The target was an antitoxin SocA-like Panacea domain-containing protein from Ferroplasma. Its binding site spanned several helices and their adjoining loops, where hydrophobic side chains lay among charged ones.

Target sequence: MSKDIKKLIAYFNYLGIKFNINSFEERFQIQKIAFILKTMGMELNYNFHLWKHRPYSSSLAKDYYDINNDNHNFNNSGYIIPEREKIILDKFINIFDTNIIQMESASTIMLLNLTYEDVELVEKKMKEIKPHLSDMDIINGQNKAKELLFKDEFLTDELKSEMMEWDNID

Starting minibinder, 68 residues: MKKIDISEEFKEKLKSYFEPFVEDVEIYETDKGEHRLTLKPDNGNIMKFYADIIDENLSASELFRALR

Co-folded model of the target and the binder:
Amino acid sequence: MSKDIKKLIAYFNYLGIKFNINSFEERFQIQKIAFILKTMGMELNYNFHLWKHRPYSSSLAKDYYDINNDNHNFNNSGYIIPEREKIILDKFINIFDTNIIQMESASTIMLLNLTYEDVELVEKKMKEIKPHLSDMDIINGQNKAKELLFKDEFLTDELKSEMMEWDNID
Amino acid sequence: MKKIDISEEFKEKLKSYFEPFVEDVEIYETDKGEHRLTLKPDNGNIMKFYADIIDENLSASELFRALR
């Protein structure tokens, strides 16, 4: 079991999110969360690109398939999360909780911004590849993508109140 | 896309808005005259955001609102 997959299993347990690989959607949820955590500065040696409208790392896929083939436990990796990594995980919880739509929206916008160098094309592609996301889901995802990187001290009460207002409209 | 030369003071101000793992920031001008902010973490994903303009006078909340 690789060091990075041991970390990721422990992170999922900390977040309260099941680590399952039985379905396509479950596998891509792992990919999205790992992508977001890496973007937040978590030390994970996975490289992501756009594949099937989602962030994808082939080395991450290899790692979780290797665990399954070797009959390893997805529920307990034995990795002890240090305090600096818990700070990142706590910020993830504060931004997303368990809202999978916002994780999808934020991760997709972040990846499209890496993939395309034209902001109008990114906006158009977002609507084309994620037609189930409302305009508000996209706006909220964009805001949450920015929240991941800004220090909390600069996310003022006024700005946070504005973002909560958009969440309630949906 | 062309990199915009920014002062060390401007760069340090921009970096101060973001989490400590962001070790460097760069501004590029797009072919349409917009700005791209590139955030370079030490060991994480590069992040890119776009704005009409990024200048030294933007507060953190003004920058947050300007980025797309």

All structures and effects on binding described here were computational predictions, not measurements. Each variant was built from the best design so far, the incumbent, and compared with it. Replacements were always in the binder.

## Variant 1

Ser16Tyr/Tyr17Leu/Lys48Tyr/Arg65Phe gave a far looser predicted binder than the starting design. Tyr17, in the binder's first helix, had rested against target Phe150 and Phe154, while Arg65, in the second, had paired with target Glu162. The variant could not be placed reliably, so no new contacts were available to explain the loss.

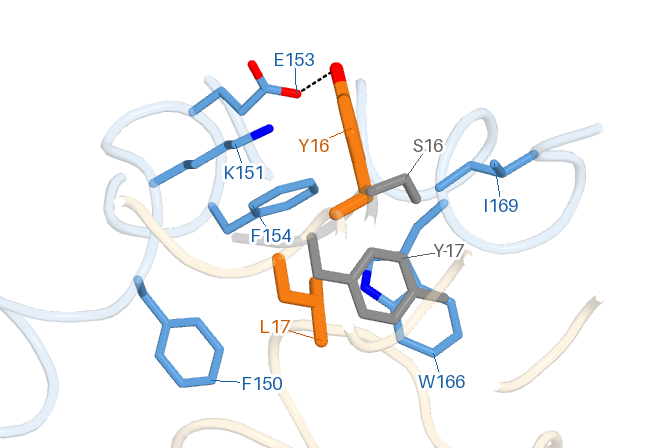
Tyr17Leu and Ser16Tyr, with old side chains in gray, new ones in orange, and target residues including Phe150, Lys151 and Phe154 in blue. These views use one predicted model apiece and draw its polar contacts as dashes; the description keeps to bonds found in a majority of the models.

## Variant 2

The verdict on Glu19Asp/Phe21Leu/Asn45Val/Leu67Phe was greatly reduced predicted binding. Asp19 preserved a salt bridge to target Lys91, but Leu21 only grazed a surface that the larger loop phenylalanine had covered, around target Thr39, Met40 and Gly41. Nonpolar Val45 also gave up hydrogen bonds to target Phe35 and Thr39.

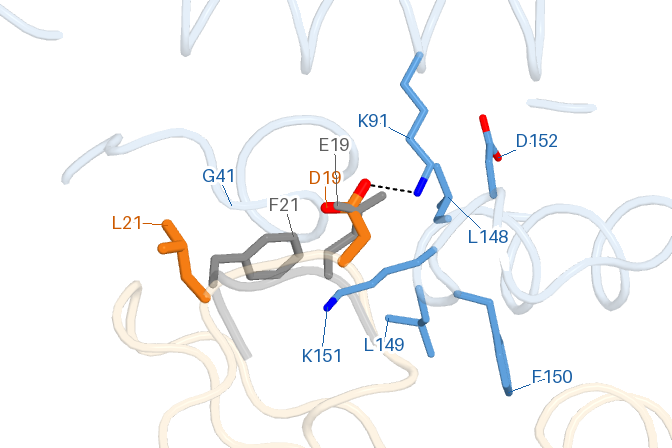
Glu19Asp and Phe21Leu with target Gly41, Lys91 and Leu149.

## Variant 3

Phe18Met/Phe21Ile/Lys32Tyr/Arg68Ser was predicted to underperform the incumbent by a wide margin. Among these loop residues, Met18 still met target Leu149 and Phe150, but Ile21 made no lasting contact. Uncharged Tyr32 lost the salt bridges to target Asp118 and Glu120, another plausible cost.

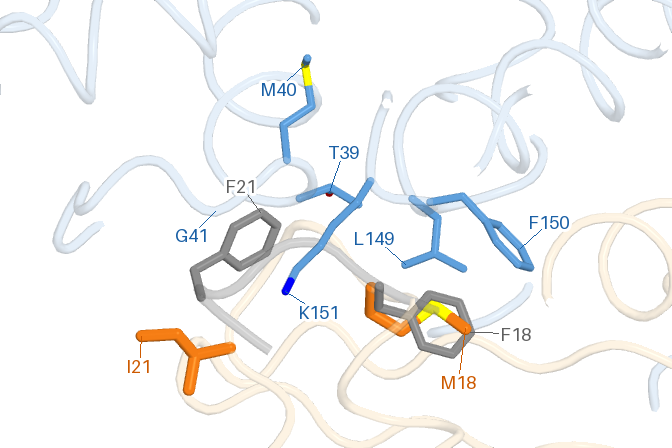
Phe18Met and Phe21Ile with target Met40, Leu149 and Phe150.

## Variant 4

With Phe18Leu/Glu19Thr, predicted binding came out weaker than the incumbent's. Leu18 retained the phenylalanine's partners, though perhaps with a poorer fit. Thr19 kept a backbone hydrogen bond to target Leu149 but surrendered the salt bridge to target Lys91. Either replacement could have contributed.

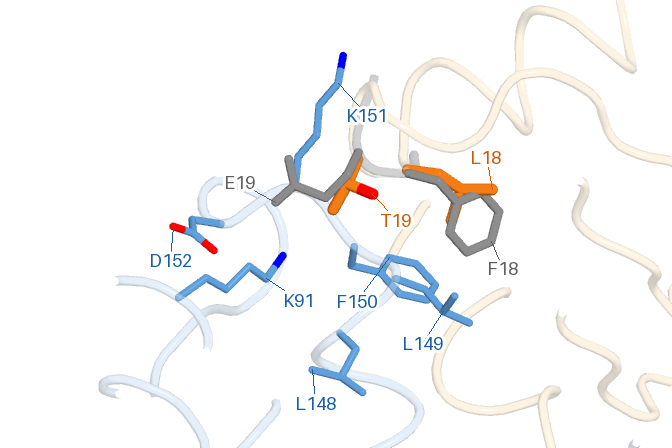
Glu19Thr and Phe18Leu with target Lys91, Leu149 and Phe150.

## Variant 5

Ala60Arg/Leu67Val produced a much looser binder in the prediction. Arg60, in the second helix, added a hydrogen bond to the backbone of target Glu153. However, the shorter Val67 in the terminal loop no longer reached target Phe150, and that lost hydrophobic cover may have outweighed an exposed polar contact.

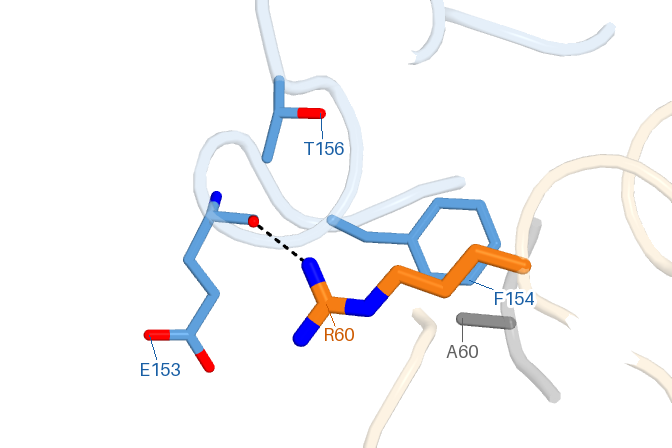
Ala60Arg with target Glu153, Phe154 and Thr156.

## Variant 6

For Phe18Asn/Lys48Thr, the computed verdict was sharply reduced binding. Thr48, in the third strand, kept its backbone hydrogen bond to target Asn113. Asn18 lost target Phe150, and neighboring Glu19 lost its salt bridge, suggesting that a small polar amide suited this hydrophobic patch poorly.

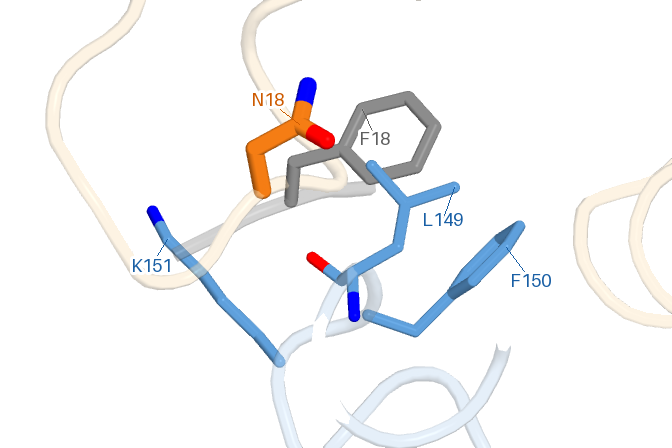
Phe18Asn with target Leu149, Phe150 and Lys151.

## Variant 7

Lys32Glu/Asn45Met/Lys48Arg/Arg65Ile fell far short of the incumbent in predicted binding. Met45 and Ile65 found new hydrophobic partners, but the salt bridges from binder positions 32 and 65 disappeared. Glu32 also put a negative charge where lysine had faced the target's acidic Asp118 and Glu120, which was probably unfavorable.

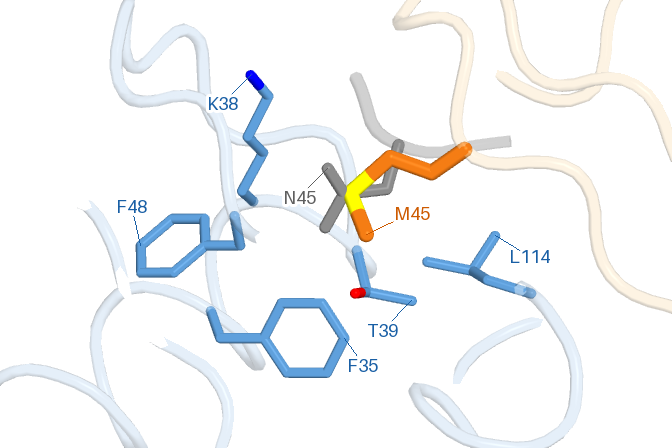
Asn45Met with target Phe35, Thr39 and Leu114.

## Variant 8

With Met47Ala/Lys48Ile/Asp52Lys/Ser61Ala, predicted binding came out stronger. In the third strand, Ala47 retained target Leu149 while releasing Thr39 and Met110. Ile48 lay against target Asn113 as well as Leu114, where a branched hydrophobic side chain may have fitted better than flexible lysine. Binder Lys52 and Ala61 made no persistent contact. No replacement could be credited alone, and all four were carried forward in the new incumbent.

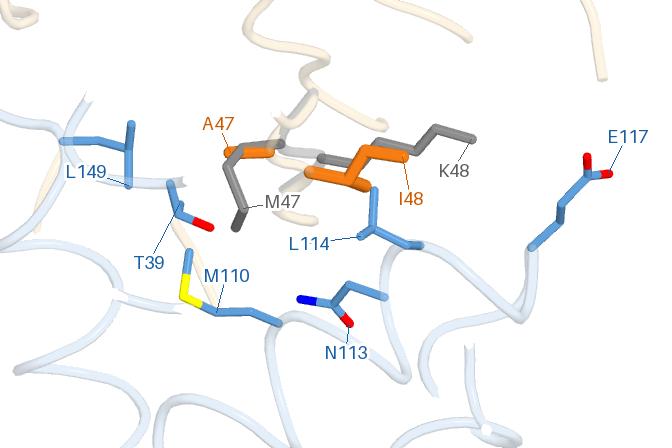
Met47Ala and Lys48Ile with target Asn113, Leu114 and Leu149.

## Variant 9

Phe64Trp/Leu67Ile was predicted to bind about as tightly as the incumbent, which was retained. Trp64, in the second helix, kept the contacts around target Phe150 and Leu155 and also reached Asn143 and Leu159. Ile67 still covered target Lys146 and Phe150. These conservative changes apparently preserved the fit without improving it.

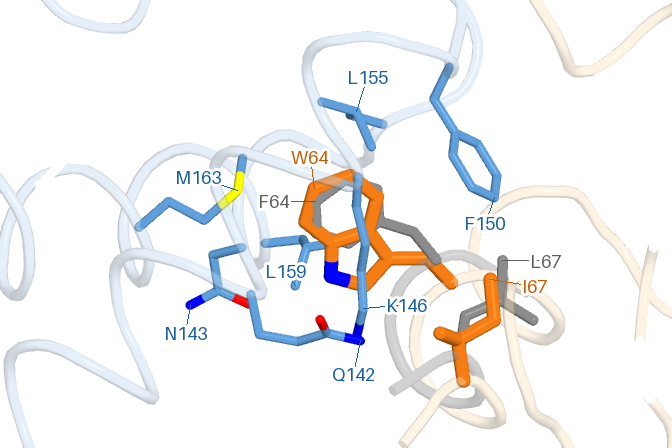
Phe64Trp and Leu67Ile with target Lys146, Phe150 and Leu155.

## Variant 10

The verdict on Lys32Thr/Leu39Phe/Arg65Leu/Arg68Lys was a large fall in predicted binding. Salt bridges to target Asp118, Glu120, Glu123 and Glu162 vanished, and Phe39, in the second strand, scarcely met target Leu149. New hydrophobic contacts from Leu65 to target Leu159, Met163 and Trp166 evidently did not compensate.

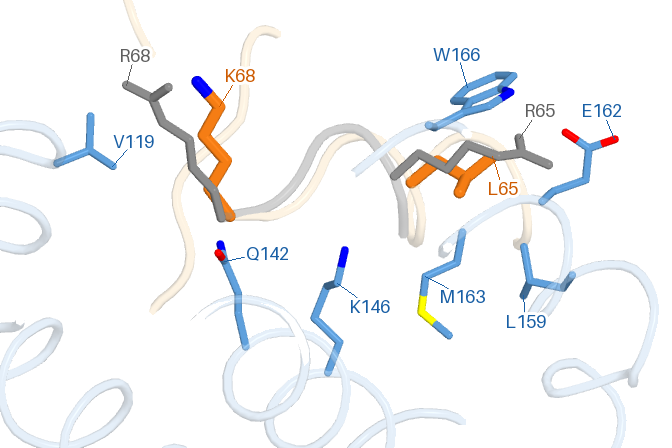
Arg65Leu and Arg68Lys with target Val119, Glu162 and Trp166.

## Variant 11

Phe18Leu/Ala47Gly/Ala60Val/Arg65Gly greatly underperformed the incumbent in the prediction. The original residues had engaged target Leu149, Phe150, Phe154 and Glu162, but no dependable arrangement emerged for the variant. Glycines may have loosened the binder's third strand and second helix, although this remained conjecture.

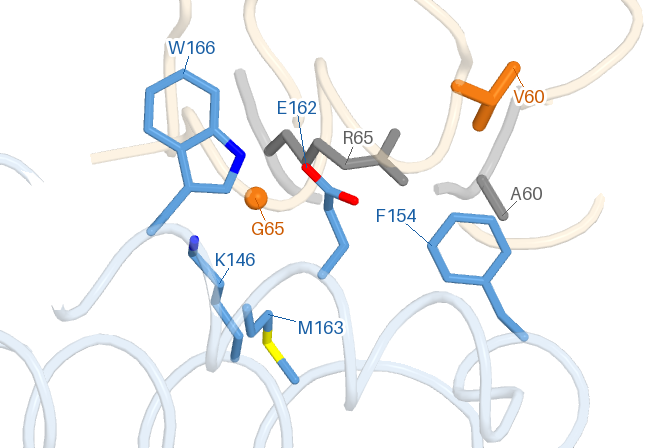
Arg65Gly and Ala60Val with target Phe154, Glu162 and Met163.

## Variant 12

With Phe18Ser/Phe64Tyr, modelled binding was far weaker. Small, polar Ser18 only brushed target Leu149 and Phe150. Tyr64 stayed at the interface but lost target Glu147 and Phe150, so the decline plausibly reflected poorer burial of that target phenylalanine.

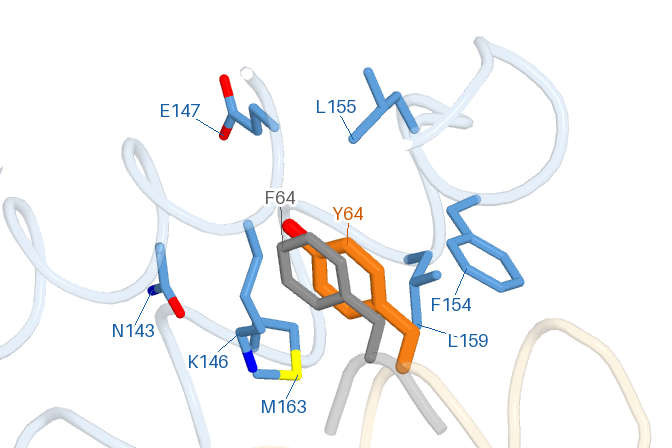
Phe64Tyr with target Lys146, Phe154 and Leu155.

## Variant 13

Gly44Arg/Phe64Tyr yielded a far looser predicted binder. The binder shifted on the target, and Tyr64 held none of the phenylalanine's contacts. Burying a hydroxyl may have been costly, but the bulky arginine replacing glycine in the third strand could also have driven the movement.

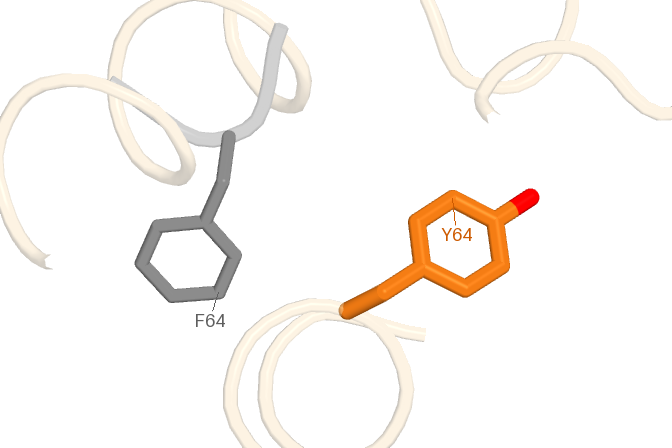
Phe64Tyr, with the old binder overlaid on the new pose and no target residue near enough to draw.

## Variant 14

The verdict on Ile46Met/Arg68Thr was essentially unchanged predicted binding, and the incumbent stayed. Met46, in the third strand, maintained hydrophobic contact with target Leu114. Thr68 lost the terminal arginine's salt bridge to target Glu123, suggesting that this pairing was dispensable.

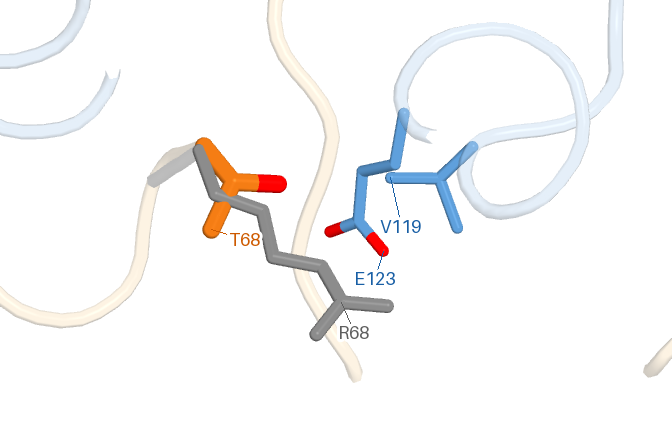
Arg68Thr with target Val119 and Glu123.

## Variant 15

Leu67Phe/Arg68Met was predicted to perform far below the incumbent. Met68 lost the bridge to target Glu123, but the preceding variant had tolerated that loss. Suspicion therefore fell on the rigid ring of Phe67, which no longer nestled against target Lys146, although the backbone hydrogen bond survived.

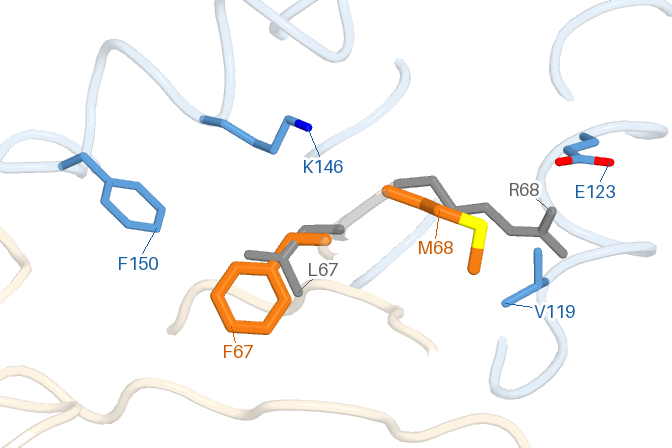
Arg68Met and Leu67Phe with target Glu123, Lys146 and Phe150.

## Variant 16

With Glu19Lys/Leu39Phe/Phe49Lys/Leu67Tyr, computed binding came out much weaker. Lys19 brought a like charge close to target Lys91, and Tyr67 lost target Phe150. In the third strand, Lys49 abandoned the phenylalanine's seat on target Ala145, Lys146 and Leu149. The binder shifted, plausibly through both repulsion and lost packing.

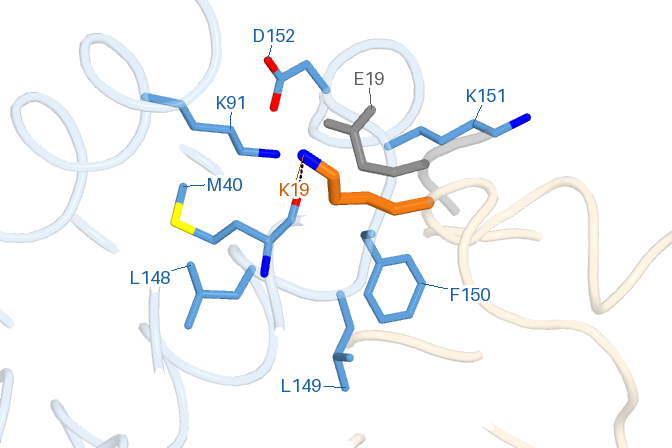
Glu19Lys with target Lys91, Leu149 and Asp152.

## Variant 17

Ser16Thr/Phe18Ala/Glu34Arg/Arg65Gln made a far looser predicted binder. Thr16 gained contact with target Phe154, and Arg34 with target Val119. Against these gains stood probably greater losses: Ala18 was too small to cover target Leu149 and Phe150, and neutral Gln65 let go of target Glu162.

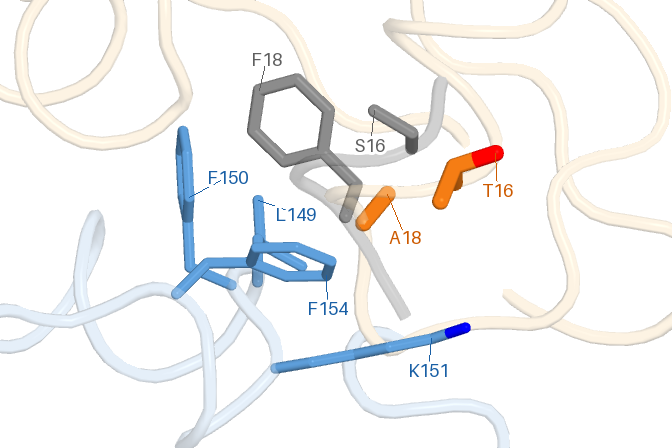
Phe18Ala and Ser16Thr with target Leu149, Phe150 and Phe154.

## Variant 18

For Glu19Asn/Ala47Trp, the verdict was greatly reduced predicted binding. Asn19 exchanged its salt bridge for hydrogen bonds to the target backbone. Trp47 reached target Thr39 and Met110, as methionine once had, but nearby binder Asn45 lost its hydrogen bond to target Phe35, hinting at crowding along the strand.

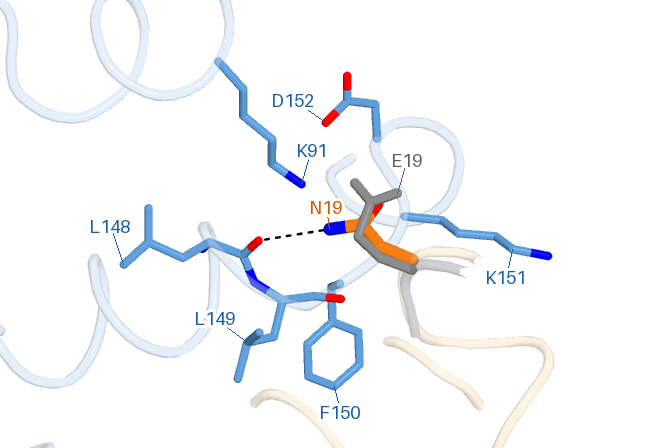
Glu19Asn with target Lys91, Leu148 and Leu149.

## Variant 19

Glu19Thr/Pro41Leu was predicted to outperform the incumbent, and both replacements were kept. Thr19 lost the salt bridge but lay against target Lys91 and Leu149, and removed a negative charge near target Asp152. In the second strand, Leu41 reached target Met40, which proline had not, while binder Phe21 moved from that area to target Arg84, Ile87 and Ile88. Since Glu19Thr had fared worse alongside Phe18Leu, its value probably depended on context, and Leu41 may have supplied much of the gain.

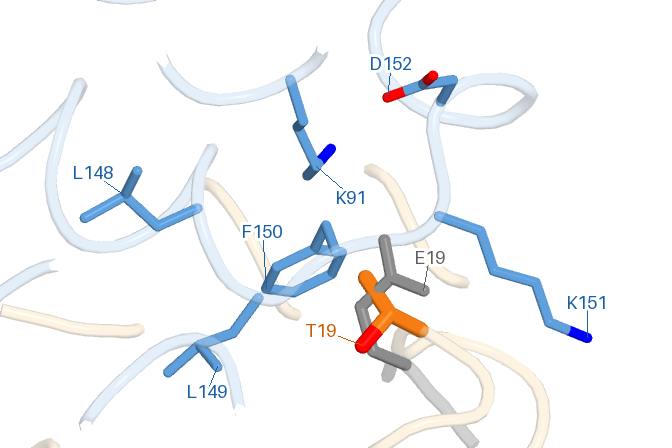
Glu19Thr with target Lys91, Leu149 and Asp152.

## What the predictions favored

The best design carried Glu19Thr/Pro41Leu/Met47Ala/Lys48Ile/Asp52Lys/Ser61Ala. It was predicted to bind far better than the start, with a confidently modelled interface.

Final sequence: MKKIDISEEFKEKLKSYFTPFVEDVEIYETDKGEHRLTLKLDNGNIAIFYAKIIDENLSAAELFRALR

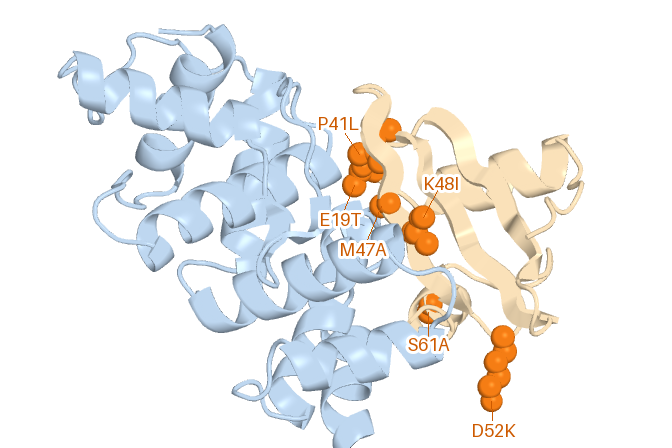
The final complex, with the target pale blue, the binder pale orange and side chains that differ from the start as orange spheres.

Because replacements always came in groups, preferences at single positions remained inferences. Above all, the predictions favored hydrophobic cover over the target surface around Lys146, Leu149, Phe150 and Phe154. The binder supplied it with aromatic Tyr17, Phe18 and Phe49, phenylalanine or tryptophan at 64, and leucine or isoleucine at 67. Backbone hydrogen bonds to target Asn113, Lys146, Leu149 and Lys151 accompanied this packing.

Around that core, the favored binder combined small Ala47 with branched Ile48, and neutral Thr19 with hydrophobic Leu41. It kept positive Lys32 facing target Asp118 and Glu120, and Arg65 facing target Glu162. The predictions disfavored variants that removed those charges, replaced binder Phe18 or Phe21, or introduced lysine at 19 or 49, tryptophan at 47, tyrosine at 64, or valine or an aromatic ring at 67.